A minibinder against a bacterial Fic protein

The binder covered a patch of helices and loops on Fic (filamentation induced by cAMP protein) from Betaproteobacteria. Lysines and arginines lay across this surface, among small residues that left stretches of backbone exposed.

Target sequence: MLAKAGFWQRWAGTPMNARQIKLLNRLLDGFAGQLTSGKWAAIAKCSSDTALRDIHELLQRGVLVKRDAGGRSTSYALASPTSGLEVP

Starting binder, 92 residues: SNVKGMSEEEYAEYAKKFKLEILERVKKAYLELKDKLDDEELYEKIVDVVFDHADFKEEEKLAIKIMKDLKEAFEKGTLLEYLEKVIEELKQ

A model of the two together, with the target as the first chain:
Amino acid sequence: MLAKAGFWQRWAGTPMNARQIKLLNRLLDGFAGQLTSGKWAAIAKCSSDTALRDIHELLQRGVLVKRDAGGRSTSYALASPTSGLEVP
Amino acid sequence: SNVKGMSEEEYAEYAKKFKLEILERVKKAYLELKDKLDDEELYEKIVDVVFDHADFKEEEKLAIKIMKDLKEAFEKGTLLEYLEKVIEELKQ
């Protein structure tokens, strides 16, 4: 809970829509597996195009980072709050 | 599981087995959790089950198609009937 509150305090000045808030809270709660655009779309109940736009905005603003897929599906994770910390 | 280099027949059989495994996992989770979780929590658990099984881009594409049908059946309140029907069809 304290890490979750710190996250939202850090990003308080960044406009986000309801889908983005929902999915970021799921990531902060530590749901199993990796977040892909397909999983995002299914949870947010939106189109694939909408999911990719939501994710792209968060990538551009540094809220999310893209994980190296190495031939697997592309996945996304929360950006590290400080250098040297990994986000799952 | 590696889909590269497959004939059309090999890919069709791979996709059938992939879908069958996902649907059986979803059925198991649904039956275990439907009396313990509210609808939103249960739906999101189903999403986790479907997508946790997809590691590769082709599997992700299959999972997306499977999830669209599951979402429709879930919203209609016919998920268990849908699962039993399609699992039976896939085992033929």

All structures and outcomes here were computed by a model, and none was measured in a laboratory. Each mutant carried changes to the binder and was compared with the parent, the best design up to that point.

The first mutant was Val47Leu/Asp52Leu/Lys57Arg/Glu60Gly. In helix 2, Val47 packed on target Ala42 and Ile43, and Asp52 paired with target Lys39. In helix 3, the Lys57 backbone hydrogen-bonded to target Ser73, and Glu60 to target Thr36 and the Gly38 backbone. Compared with the parent, the mutant was predicted to lose much of its affinity. It had no reliable pose, perhaps because two anchoring acids vanished together.

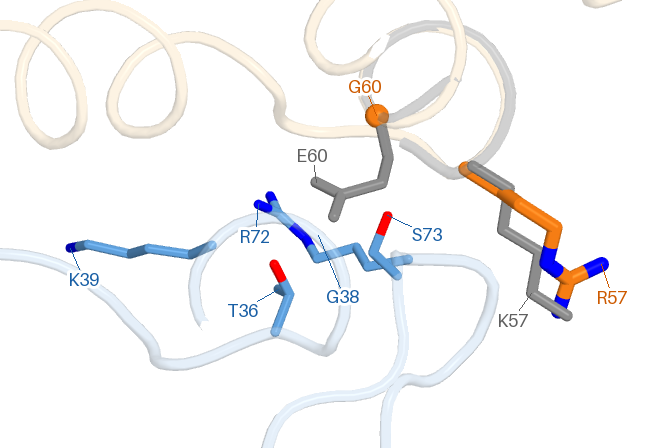
Lys57Arg/Glu60Gly laid onto the parent's pose near target Thr36, Gly38 and Ser73, with old side chains gray, new ones orange and target residues blue. Only one of the repeated predictions is pictured each time, with dashes for its possible hydrogen bonds; the text follows the consensus of the predictions, so the two can differ.

Tyr43Phe/Asp55Leu altered a helix 2 tyrosine, which hydrogen-bonded to the target's Ala42 backbone and packed on Ala42 and Lys45, and a loop aspartate, which formed a salt bridge with target Arg72. It behaved as a poorer binder in the model. Phe43 retained only the Lys45 packing, and Leu55 only a backbone bond to target Ser73. Losing the hydroxyl, the charge or both probably explained the decline.

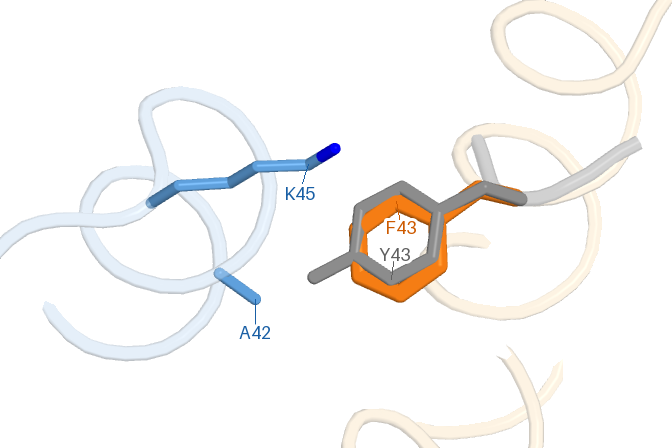
Tyr43Phe beside target Ala42 and Lys45.

Asp55Met/Lys57Arg/Glu60Arg/Lys71Met replaced the partners of target Arg72, Ser73, Thr36 and Lys45, respectively. Its predicted effect was to weaken binding greatly, and the binder could not be placed with confidence. Arginine cannot accept hydrogen bonds as glutamate does, and the added positive charge may have suited this basic surface poorly.

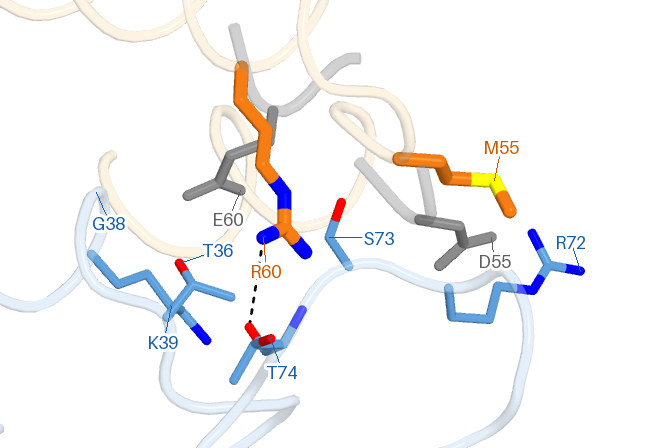
Glu60Arg and Asp55Met near target Thr36, Gly38 and Arg72.

Tyr43Gly/Phe51Pro/Asp52Tyr/Glu60Arg again involved the partners of target Ala42, Lys39 and Thr36, along with Phe51, which lay against target Gly38, Lys39 and Ala42. Following these changes, the modelled complex showed severely impaired binding. No dependable pose emerged. Glycine and proline both tend to destabilize helices, so helix 2 may have suffered beyond the loss of its rings.

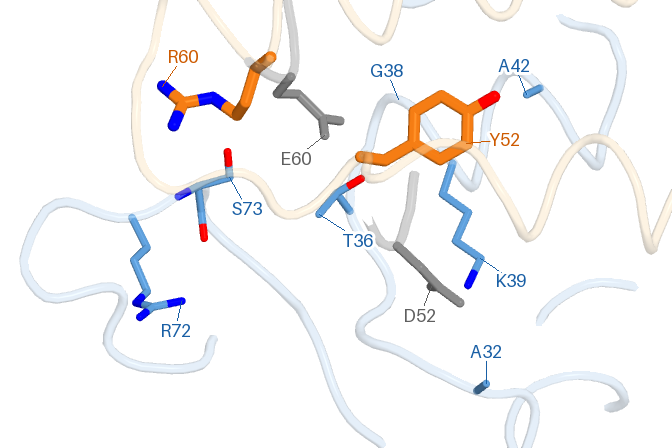
Glu60Arg and Asp52Tyr laid onto the parent's pose near target Thr36, Gly38 and Lys39.

Asp55Ala/Phe56Tyr changed adjacent loop residues that both contacted target Arg72 and bonded to Ser73 through their backbones. With these introduced, predicted affinity held about steady. Ala55 only grazed the target, while Tyr56 preserved the phenylalanine's contacts. The salt bridge at position 55 thus seemed dispensable, unless the tyrosine compensated. The parent was retained.

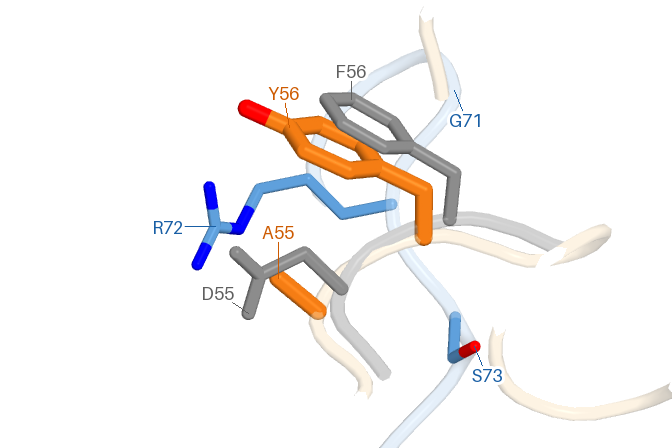
Phe56Tyr and Asp55Ala beside target Gly71, Arg72 and Ser73.

Val47Leu/Asp55Asn lengthened the side chain resting on target Ala42 and Ile43 and neutralized the one paired with target Arg72. This mutant was expected to bind far less avidly than the parent, and its placement was uncertain. Since position 55 had just tolerated losing its charge, suspicion fell on leucine fitting the valine's site badly, though it was not tested alone.

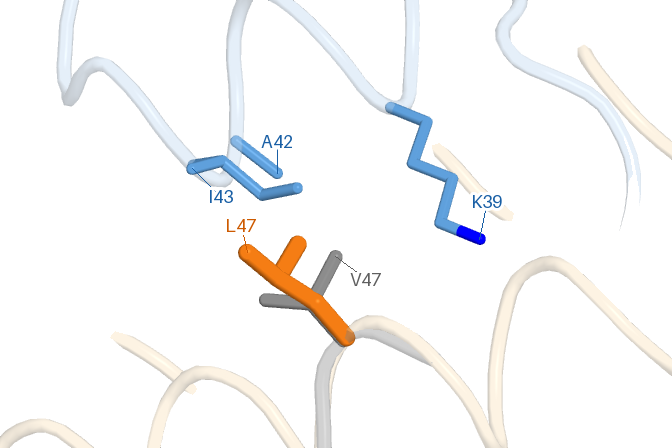
Val47Leu laid onto the parent's pose near target Lys39, Ala42 and Ile43.

Glu44Asp/Phe51Val/Asp55Met/Ile64Gly affected the helix 2 glutamate bridging target Lys22 and Arg26, the partner of target Arg72, and two residues that packed on target Gly38, Phe51 and Ile64. It was predicted to reduce affinity sharply, and gave no trustworthy pose. Aspartate has less reach than glutamate, and the smaller hydrophobic replacements may have left Gly38 uncovered.

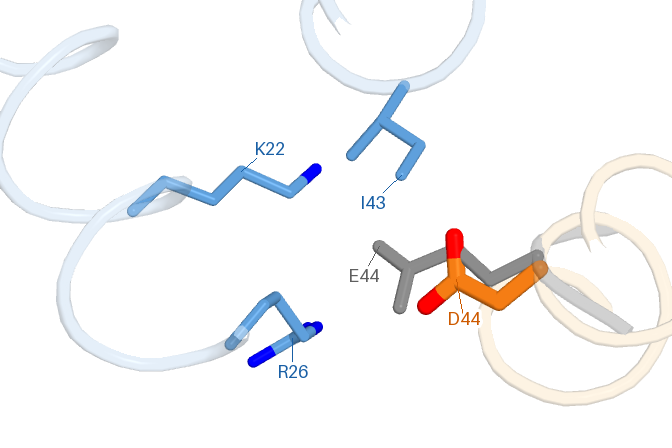
Glu44Asp laid over its site near target Lys22, Arg26 and Ile43.

Asp55His/Lys57Glu changed the loop's salt bridge to target Arg72 and the lysine whose backbone bonded to target Ser73. The mutant behaved as an improved binder in the prediction and became the parent. His55 packed on Arg72 and kept its backbone bond to Ser73. Glu57 packed on Ser73 and hydrogen-bonded to the target's Thr74 backbone, while binder Phe56 lost its Ser73 bond. Histidine can lie against arginine, and glutamate can accept a bond from a backbone amide, so either may have helped.

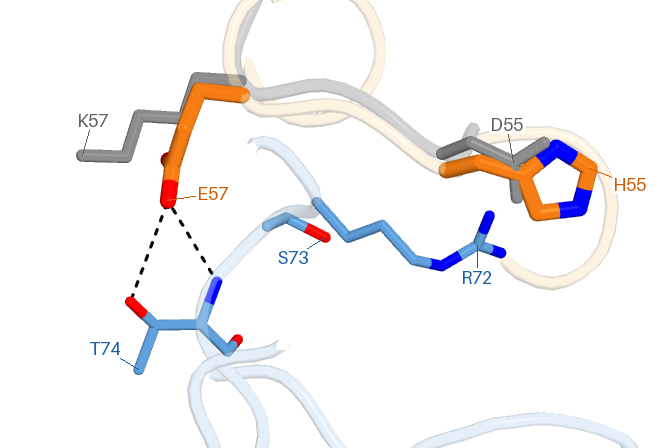
Lys57Glu and Asp55His beside target Arg72, Ser73 and Thr74.

Ile22Met/Tyr43Phe/Val47Ile/His55Gly combined a helix 1 position lacking steady target contact with the two residues on target Ala42 and the histidine on target Arg72. The computed effect was to weaken binding markedly. Met22 stayed out of contact and Ile47 packed as valine had, but Phe43 scarcely reached target Lys45 and Gly55 kept only its backbone bond. Binder Glu57 also lost target Thr74, and binder Glu40 lost target Arg26. Loosening at both ends of the interface probably contributed.

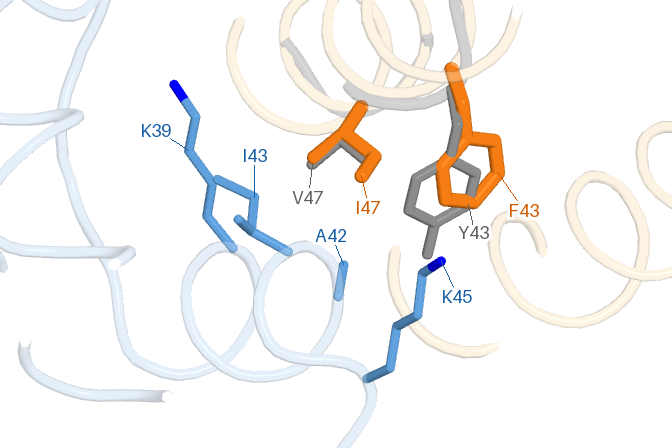
Val47Ile and Tyr43Phe near target Ala42, Ile43 and Lys45.

Tyr43Gln/His55Thr exchanged the rings lying on target Ala42, Lys45 and Arg72 for smaller polar groups. Following the exchange, predicted binding was badly impaired, with no convincing pose. Both new residues could form hydrogen bonds, but presumably at least one failed to replace a ring's flat packing surface.

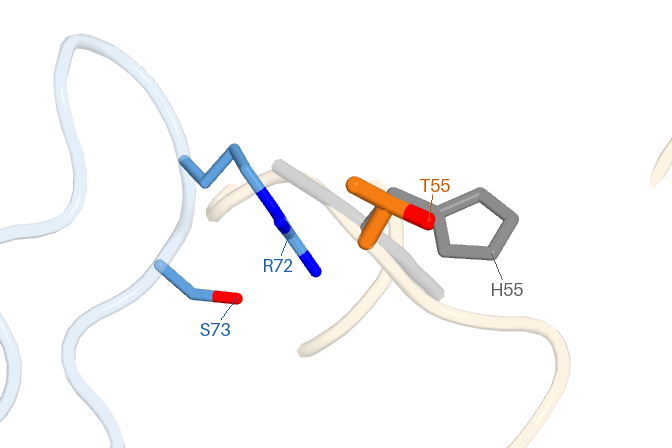
His55Thr near target Arg72 and Ser73.

In this parent, Asp52 only brushed target Ala32 and Gly33, Phe56 packed on target Gly71 and Arg72, and Glu57 and Glu60 bonded to target Thr74 and Thr36. With Asp52Phe/Phe56Tyr/Glu57Ala/Glu60Phe introduced, predicted affinity fell steeply. The model found no reliable arrangement. Tyr56 had been tolerated earlier, so the loss of three acids was the likelier cause.

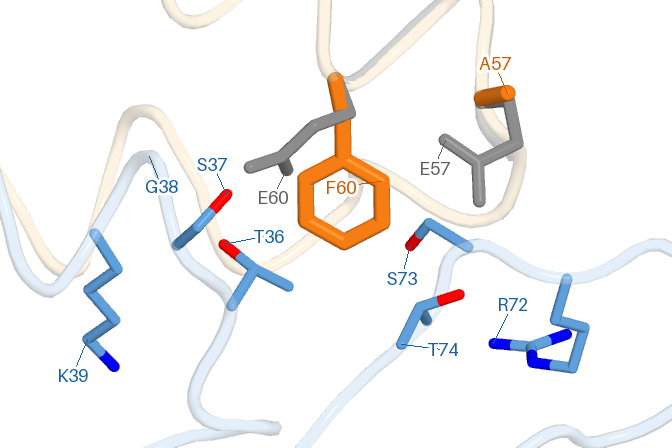
Glu60Phe and Glu57Ala laid onto the parent's pose near target Thr36, Gly38 and Thr74.

Phe51Tyr/His55Trp enlarged the ring on target Gly38 and Lys39 and the ring on target Arg72. The mutant was expected to bind much less avidly than the parent. Yet both rings still packed, and Tyr51 added a hydrogen bond to the Gly38 backbone. Binder Glu57 did lose its bond to target Thr74, but the contacts did not readily explain so large a drop.

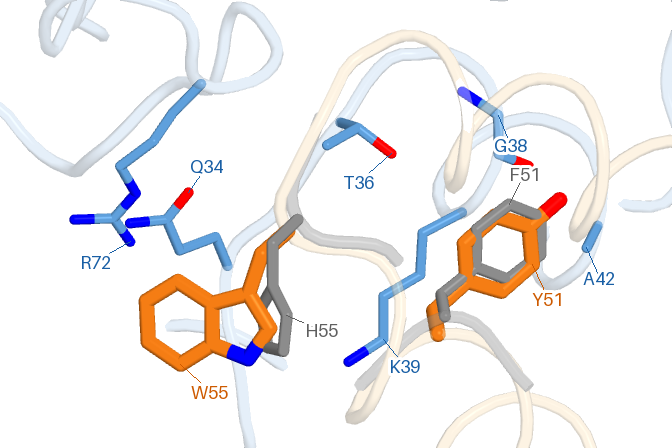
Phe51Tyr and His55Trp near target Gly38, Lys39 and Arg72.

Glu44Gly/Glu57Met removed the acid paired with target Lys22 and Arg26 and the acid bonded to the target's Thr74 backbone. Relative to the parent, it was predicted to cut affinity heavily, leaving the pose unresolved. Neither replacement could form a salt bridge, and glycine may also have loosened helix 2.

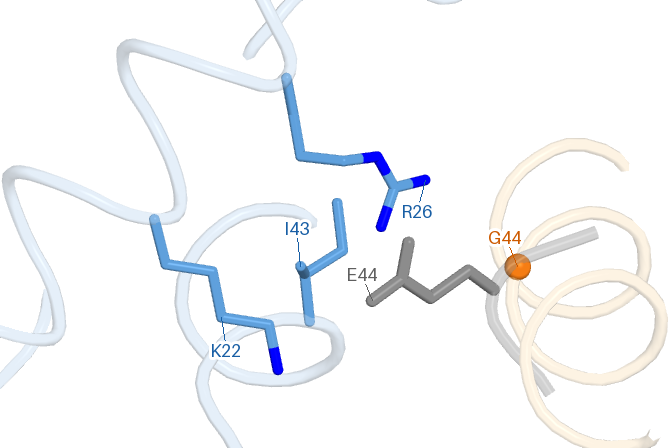
Glu44Gly near target Lys22, Arg26 and Ile43.

Glu57Arg/Glu60Gln altered the helix 3 glutamates bonded to the backbones of target Thr74 and Gly38. It behaved as a compromised binder in the model. Arg57 made only a backbone bond to target Ser73. Gln60 still bonded to target Thr36, and packed on it and Ser73, but lost Gly38. Binder Glu40 also let go of target Arg26. Charged carboxylates probably suited these backbone sites better.

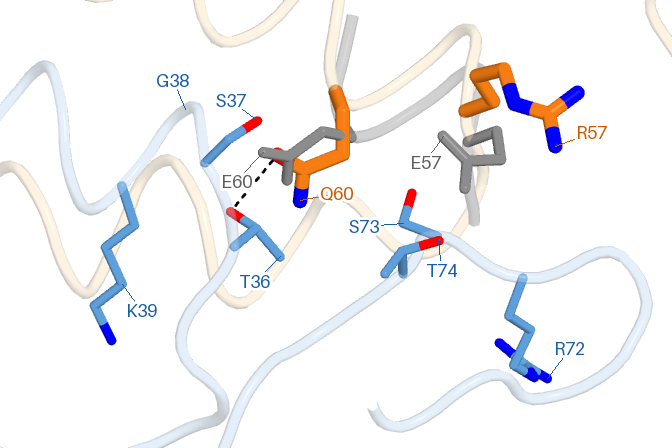
Glu60Gln and Glu57Arg near target Thr36, Gly38, Ser73 and Thr74.

Glu60Leu/Lys71Tyr replaced the helix 3 residues that bonded to target Thr36 and Gly38 and packed on target Lys45. Its predicted effect was to weaken binding drastically, and no credible pose remained. Leucine would have left the glutamate's polar partners unsatisfied, although a contribution from Tyr71 could not be excluded.

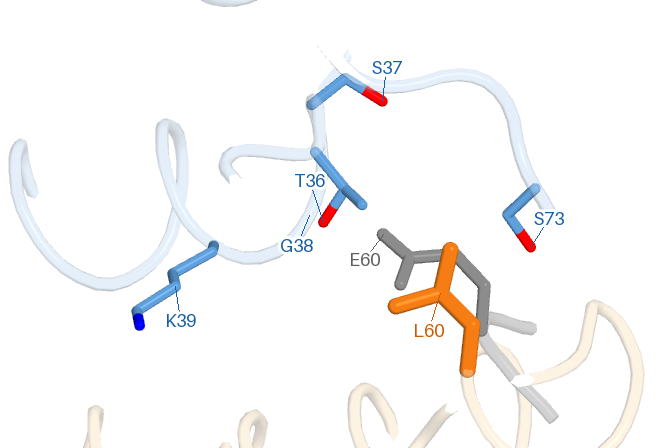
Glu60Leu near target Thr36, Ser37 and Gly38.

Tyr11Phe/Phe56Tyr/Ile64Val/Lys71Arg made conservative changes to a helix 1 residue without steady target contact and to residues packing on target Arg72, Gly38 and Lys45. Following them, the complex showed improved predicted binding, and this mutant became the parent. Phe11 remained out of contact, Tyr56 packed on Arg72, Val64 hardly reached Gly38, and Arg71 stayed on Lys45. These contacts did not explain the gain, and no single change could be credited.

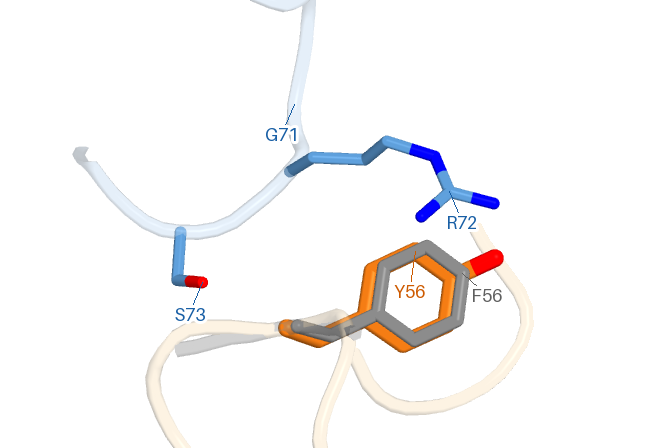
Phe56Tyr beside target Gly71, Arg72 and Ser73.

Lys4Arg/Glu40Ala/Asp48Leu/Glu57Ala changed a loop residue with no steady target contact and three acids. Glu40 paired with target Lys22 and Arg26, Asp48 with target Lys39, and Glu57 bonded to target Thr74. With these introduced, predicted affinity fell a long way. Arg4 and both alanines made no lasting contact, Leu48 packed on target Phe31 and Lys39, and binder His55 lost its backbone bond to target Ser73. New contacts, including a salt bridge from binder Glu75 to target Lys45, apparently could not make up for the missing acids.

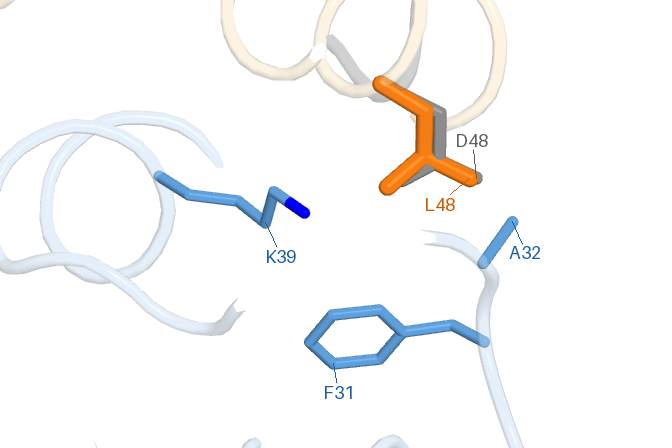
Asp48Leu beside target Phe31, Ala32 and Lys39.

The best design overall therefore carried Asp55His/Lys57Glu together with Tyr11Phe/Phe56Tyr/Ile64Val/Lys71Arg. It was predicted to bind far better than the starting design, and its interface was modelled with confidence.

Final binder: SNVKGMSEEEFAEYAKKFKLEILERVKKAYLELKDKLDDEELYEKIVDVVFDHAHYEEEEKLAVKIMKDLREAFEKGTLLEYLEKVIEELKQ

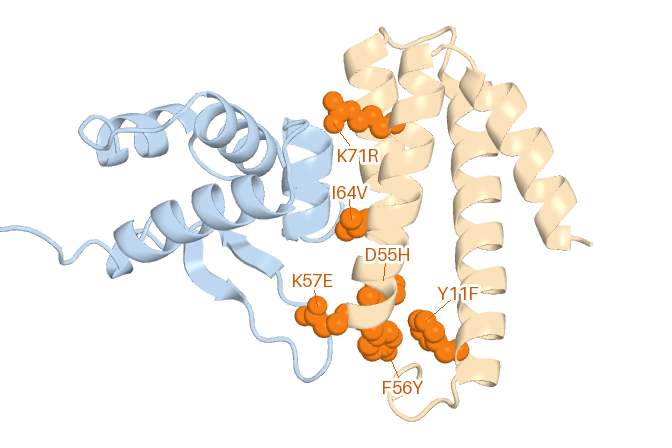
The final complex, with the target pale blue, the binder pale orange and side chains that differ from the start as orange spheres.

The predictions favored a binder that met this basic surface with acids: Glu40 and Glu44 for target Lys22 and Arg26, and Asp48 and Asp52 for target Lys39. Between them, compact Val47 rested on target Ala42 and Ile43, Phe51 covered target Gly38 and Lys39, and Tyr43 offered both a ring and a hydroxyl for the target's Ala42 backbone. Binder Arg71 packed on target Lys45. At the other end, the model preferred His55 and Tyr56 against target Arg72, Glu57 at target Ser73 and Thr74, and Glu60 at target Thr36 and Gly38.

Since changes always came in groups, the evidence for any one position was indirect. Still, every mutant that replaced Tyr43, Glu44, Val47, Phe51, Glu57 or Glu60 had poorer predicted binding. The predictions argued against trading the acids of helices 2 and 3 for hydrophobic or basic residues, putting glycine or proline into those helices, and enlarging the rings at positions 51 and 55 together.